# Tuning a minibinder to a mixed oily and charged surface

A surface that mixes oily and charged groups poses a chemical problem: a binder must cover the nonpolar parts without stranding nearby charges away from water. The target here, UPF0102 protein SAMN02910264_00452 from Eubacteriales (possibly one domain of it), offers such a site, built largely around a helix.

Target sequence: MTNRKTLKQFIGDSGEEASVKMLESEGYKILRRNYAIHNVGEIDIIAEKDGEIHICEVRTRLNIGPYPDSTESVTRSKRNKVVRTAEFFVAENNLYDKNLVFEVVRVTHDKQGNIRRIDCVPF

Starting binder, with 65 residues and two contacting helices: MSPEEIEIVRRVIATLSRIRDEYRALKAEAEAKGGSGKEDVEYYQAEIQILTSRIKEGYQMLKNA

The two are predicted to dock like this:
């Protein structure tokens, strides 16, 4: 009864769904979502395109105002956890010959709640 | 929730609904392919179900506001 979703979680979940849809529309094949290794870390989306494995962190924000805020960068600590978690995925799936590409998928909602922008930028 | 937060929830529900309609269209296209589209139909249906659950969560947030 007390595990109802917060507004922040709800916005984040919607951003992840939009990110999956955008990646698919650009030719990515989704390999895994919410891949987690206990006491190591979690990866939001793992996808493949053109023989490369894309390790994606989804960042969602609500842009309440006339101007978009600056993009938050992935912290060094978070980057290290994502990299370590990706190494487990590579080992589990024997992907040693594949290049890994680490990206942030940025999802920005406008003040009306519509998605204004989804883009990918390097870690 | 503030009135601003309530409006945000409503708009997010609308966004999820639009994405779900896109998956419904993709599912229909895959169904028209018959057996060769079966894996795609199953994938799109799973996404539709996830989106429906998230939309329901949004309506529950509005009900509790």
């Amino acid at each position: 009864m007390t595990n109802r979703k917060t507004l922040k979680q709800f916005i984040g979940d919607s951003g992840e769904e939009a990110s999956v849809k955008m990646l698919e529309s650009e030719g990515y094949k989704i390999l895994r979502r919410n891949y987690a290794i206990h006491n190591v870390g979690e990866i939001d989306i793992i996808a493949e395109k053109d023989g490369e494995i894309h390790i994606c962190e989804v960042r969602t924000r609500l842009n309440i105002g006339p101007y978009p805020d600056s993009t938050e960068s992935v912290t060094r600590s978070k980057r290290n956890k994502v990299v370590r978690t990706a190494e487990f995925f590579v080992a589990e799936n024997n992907l040693y010959d594949k290049n890994l590409v680490f990206e942030v998928v940025r999802v920005t909602h406008d003040k009306q709640g519509n998605i204004r922008r989804i883009d990918c930028v390097p870690f | 929730m503030s009135p601003e937060e309530i409006e945000i929830v409503r708009r997010v529900i609308a966004t999820l609904s639009r994405i779900r309609d896109e998956y419904r269209a993709l599912k229909a296209e895959a169904e028209a392919k018959g057996g060769s589209g079966k894996e795609d139909v199953e994938y799109y249906q799973a996404e539709i179900q996830i989106l429906t659950s998230r939309i329901k969560e949004g309506y529950q947030m509005l009900k509790n506001a």

All structures and changes in binding described here come from computation, not experiment. Each round mutates the current lead, meaning the best binder so far, and is compared with it.

## Along the target helix

Round 1 tests Y23Q. The binder's Y23 rests against target K21 and hydrogen-bonds to target E24. Predicted affinity falls sharply, and the model cannot place the binder reliably. Glutamine can also donate hydrogen bonds, so the ring's reach and broad surface probably matter.

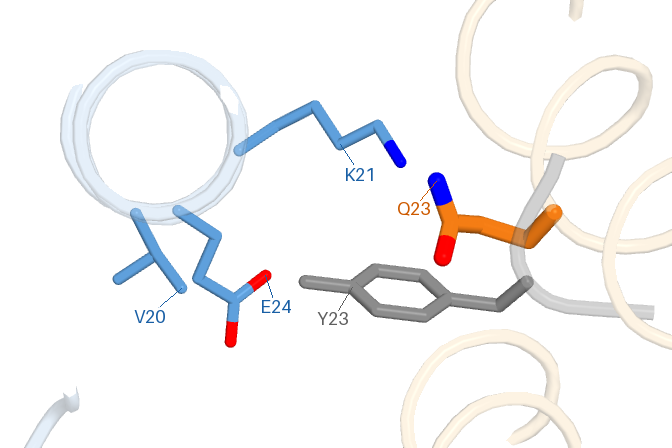
Y23Q beside target V20, K21 and E24, with the old side chain gray, the new one orange and target residues blue. The close-ups each come from a single predicted structure, whose polar contacts are dashed; the discussion ignores those that don't recur across predictions.

Round 2 makes L51E, replacing a leucine that lies against target E17. The variant is predicted to bind worse. The glutamate keeps that contact but brings two negative charges together, a likely source of repulsion.

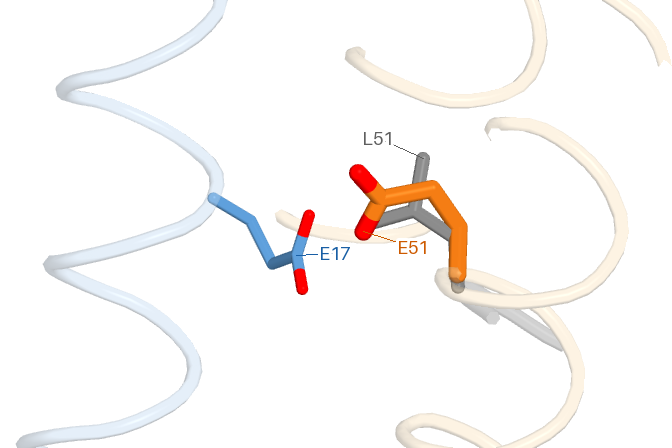
L51E with target E17.

Round 3 combines I19Q/E22R. The isoleucine touches target A18 and K21, and the glutamate forms a salt bridge with K21. By the model, this binder is far less likely to bind, and its position becomes uncertain. Lost nonpolar contact and a positive charge facing lysine could each contribute.

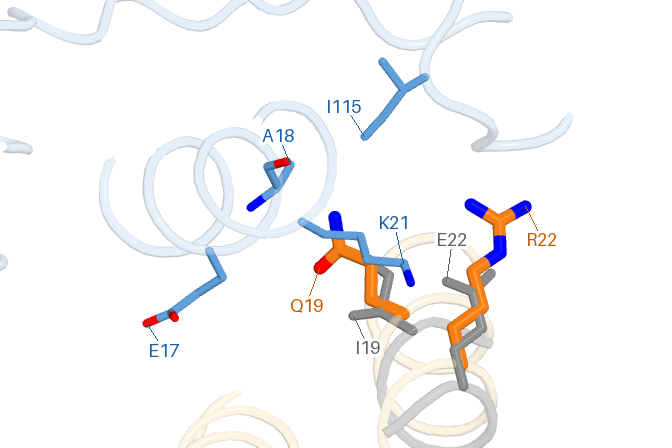
I19Q/E22R with target E17, A18, K21 and I115.

## The patch around target F10

Round 4 introduces M61T, where methionine covers target L7 and F10. The modelled interface deteriorates, with no dependable placement. Threonine is probably too short and polar to cover these oily side chains.

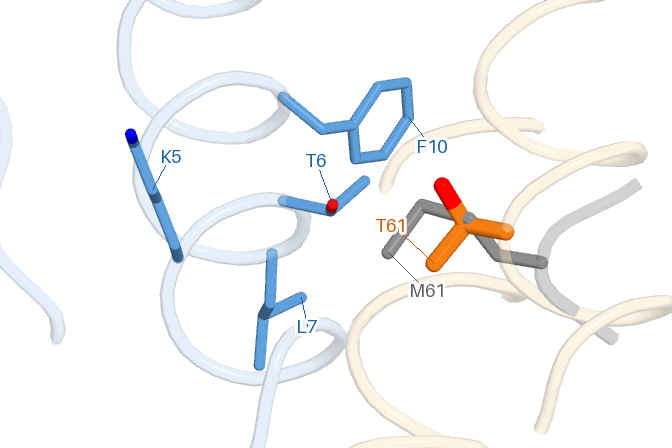
M61T with target K5, T6, L7 and F10.

In round 5, V12I enlarges a side chain that touches target F10. Predicted affinity rises, and the variant becomes the current lead. Isoleucine reaches both F10 and I11 on the target, while binder I8 gains contact with target G113. The added carbon appears to fill spare nonpolar space.

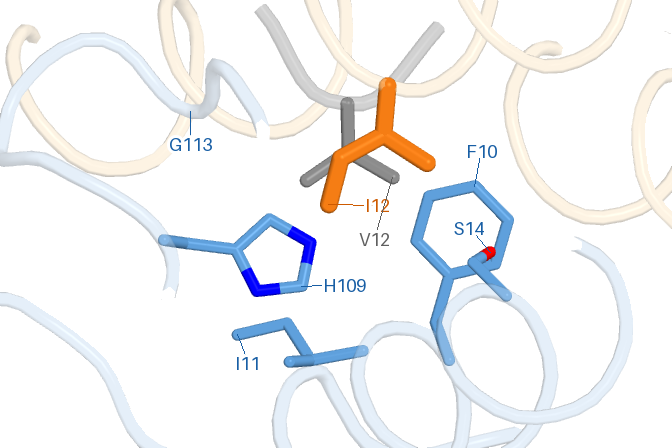
V12I with target F10, I11, S14, H109 and G113.

## Charges around the site

Round 6 pairs E7Q/E22D. Binder E7 only grazes target Q112, while binder E22 has its salt bridge to target K21. Predicted affinity holds roughly steady, so the lead stays. Glutamine still grazes Q112, and aspartate touches K21 without the bridge. That ion pair seems dispensable, unless the two mutations offset each other.

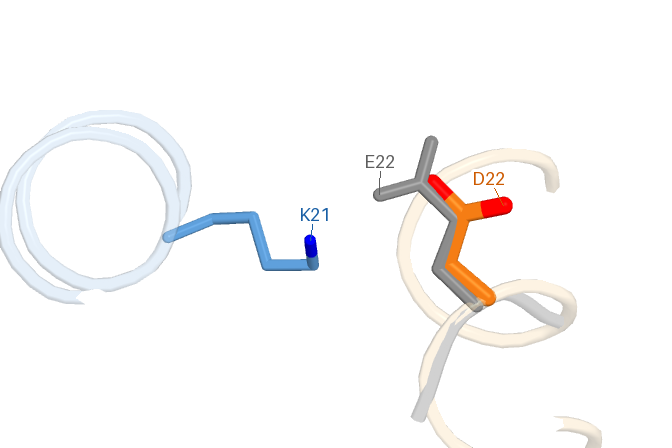
E22D with target K21.

Round 7 reverses a charge with R54E. The arginine lies against target D13 and forms a salt bridge with target E17, though target K5 is also close. The modelled interface deteriorates severely, leaving no trustworthy arrangement. Glutamate would bring negative charge to an already acidic patch.

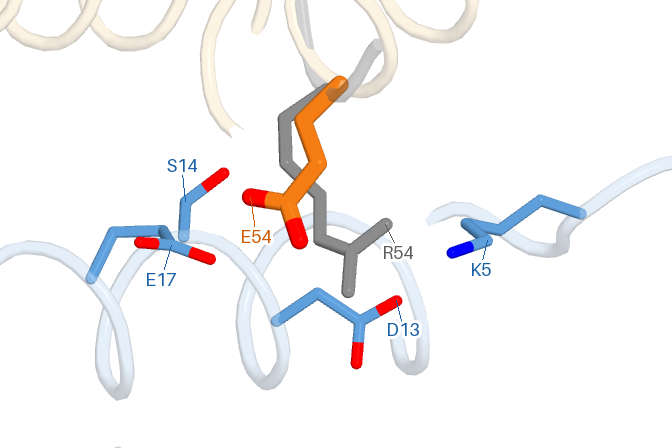
R54E laid onto the earlier design's pose, with target K5, D13, S14 and E17.

Round 8 replaces the same arginine with a neutral residue, R54N. This variant is predicted to bind far worse, again without a settled position. Repulsion therefore seems insufficient to explain round 7: the long, positive side chain itself appears important.

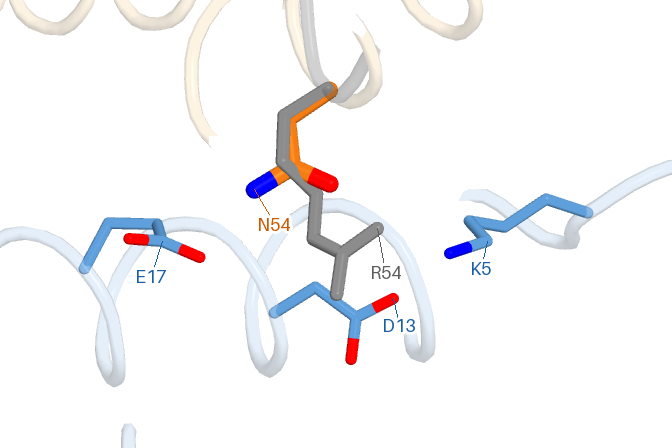
R54N laid onto the earlier design's pose, with target K5, D13 and E17.

## The target loop and the helix ends

Round 9 brings R11N to a position lying along target loop residues Q112, G113 and N114. The model finds this binder more likely to bind, and it becomes the current lead. Asparagine hydrogen-bonds to the Q112 backbone and still touches N114, while binder I8 gains target I11. A short amide may suit this loop better than a long, flexible arginine.

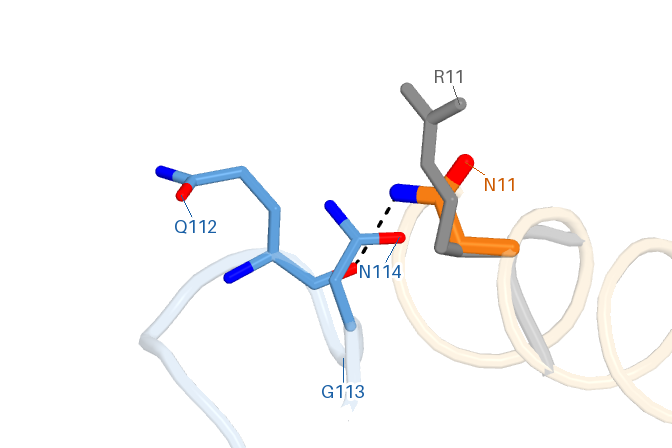
R11N with target Q112, G113 and N114.

Round 10 trims a glutamate that touches target L7, through E5A. Predicted affinity drops steeply, and no reliable complex emerges. That lone contact does not explain so large an effect.

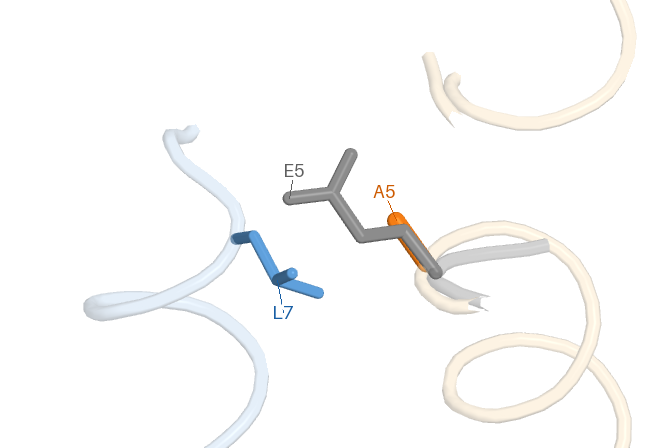
E5A with target L7.

Round 11 tries L51Y at the leucine beside target E17. The modelled interface deteriorates. Tyrosine hydrogen-bonds to the E17 backbone, and binder I50 and R54 gain contacts, but binder L16 loses target F10 and E17. Together with L51E, this suggests that a compact nonpolar residue fits best here. A new hydrogen bond need not repay disturbed packing.

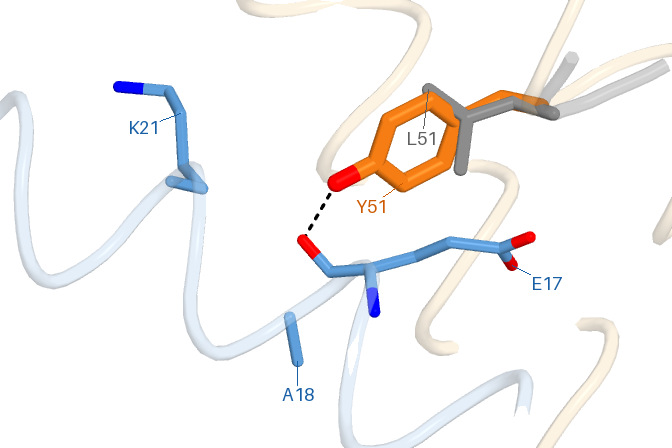
L51Y with target E17, A18 and K21.

Round 12 makes Y43N, removing a ring that touches and hydrogen-bonds to target E24. Predicted affinity is about the same, and the lead keeps its tyrosine. Asparagine makes no lasting contact, and binder E47 now sits near the like-charged target E24. A new salt bridge from binder E39 to target K29 may compensate.

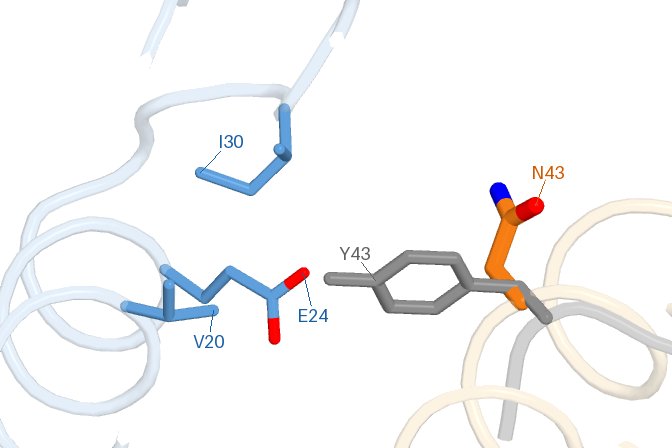
Y43N with target V20, E24 and I30.

## The face from target F10 to K21

Round 13 tests G58W at a glycine that only brushes target F10. The binder becomes far less likely to bind, by the model, which finds no convincing placement. There is probably no room for tryptophan here.

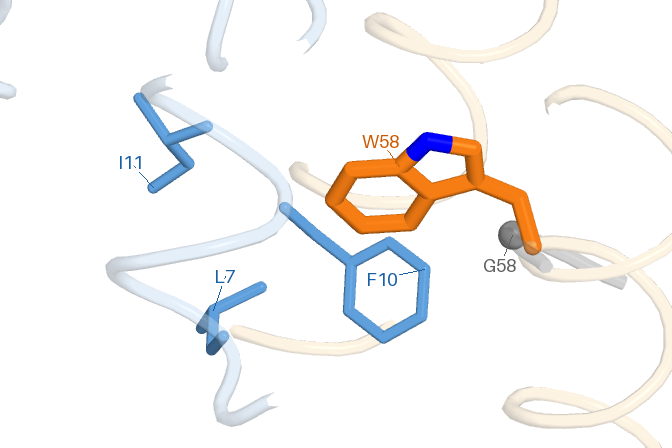
G58W with target L7, F10 and I11.

Round 14 applies L16F to a leucine touching target F10, S14 and E17. The modelled interface improves, giving a new lead. Phenylalanine keeps those partners and adds target D13. Binder I12 gains target S14, binder I13 gains F10, and binder R54 bridges to D13, although binder I19 and E22 lose some contact. The flat ring seems to cover the target helix more fully.

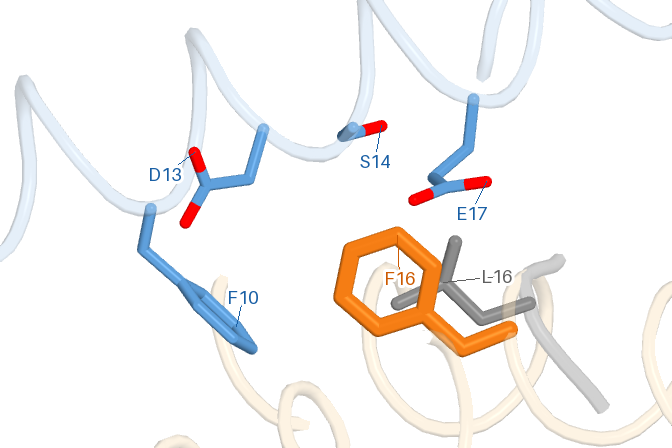
L16F with target F10, D13, S14 and E17.

Round 15 joins S17K/I19Y. The serine has no lasting target contact, and the isoleucine now touches only target K21. Predicted affinity rises, and both mutations are carried forward. Lysine stays off the interface, while tyrosine spans target E17, A18 and K21. That wider coverage is a plausible reason, but neither mutation is tested alone.

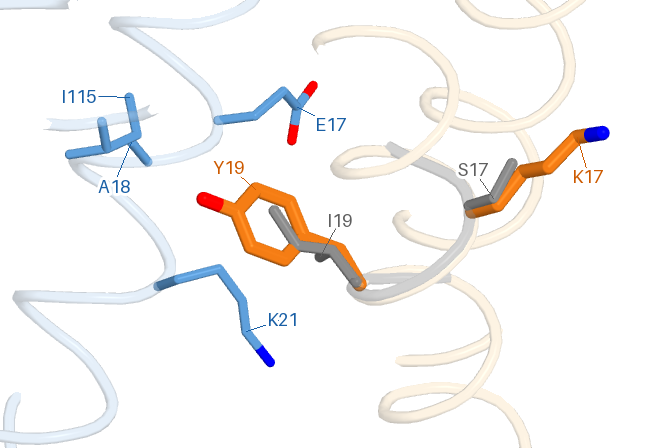
S17K/I19Y with target E17, A18, K21 and I115.

## Polar positions on both binder helices

Round 16 combines E5R/N11R. The glutamate touches target L7, and the asparagine bonds to the backbone of target Q112. The variant is predicted to bind much worse. The binder shifts, neither arginine holds a steady contact, and contacts with target F10, K29 and L62 are lost. Earlier leads tolerated R11, which casts suspicion on E5R without isolating it.

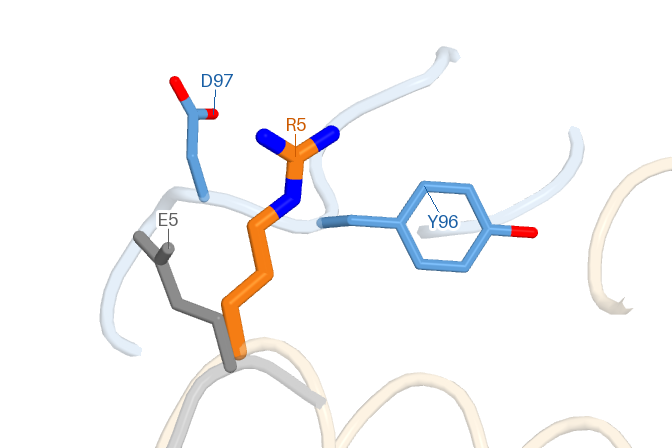
E5R with target Y96 and D97, the old binder laid onto the new pose.

Round 17 tests I50T/R54I. Binder I50 skims target E17 and R33, while binder R54 now bridges to target D13, E16 and E17. Predicted affinity falls heavily, and the placement is unreliable. Losing the arginine would fit rounds 7 and 8, though I50T may contribute.

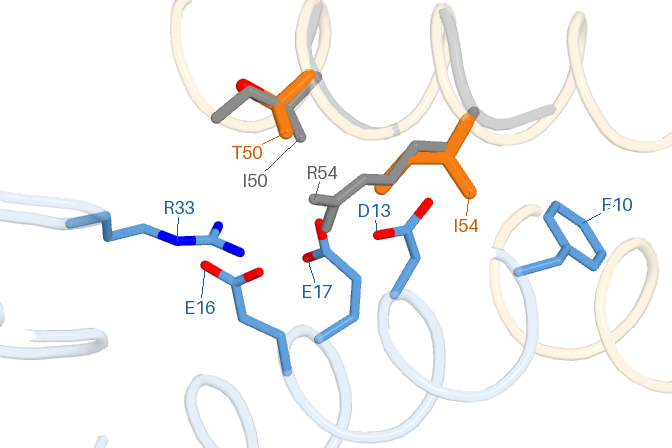
I50T/R54I laid onto the earlier design's pose, with target F10, D13, E16, E17 and R33.

## What this target wants

The best design is the lead from round 15, carrying R11N/V12I/L16F/S17K/I19Y. It is predicted to bind far better than the starting binder, with a confidently modelled interface.

Its sequence: MSPEEIEIVRNIIATFKRYRDEYRALKAEAEAKGGSGKEDVEYYQAEIQILTSRIKEGYQMLKNA

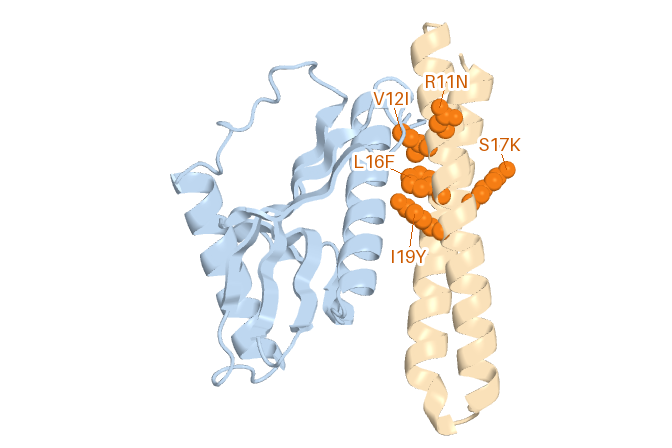
The whole final complex, with the target pale blue, the binder pale orange and side chains that differ from the start as orange spheres.

The predictions favor close nonpolar coverage of the target's L7, F10 and I11 patch, supplied by binder I12, F16 and M61. Farther along, they favor binder Y23 against target K21 and E24, and probably Y19 across target A18 and K21.

Among the polar positions, they favor arginine at binder position 54, facing target D13, E16 and E17, and asparagine at 11, bonding to the loop backbone. Binder E5 is worth keeping, although its role is unclear, while binder positions 7, 22 and 43 appear more forgiving.

The predictions argue against removing the charge at 54, shrinking 23 or 61 to a polar residue, putting bulk at 58, or trading the leucine at 51 for an acid or a large ring.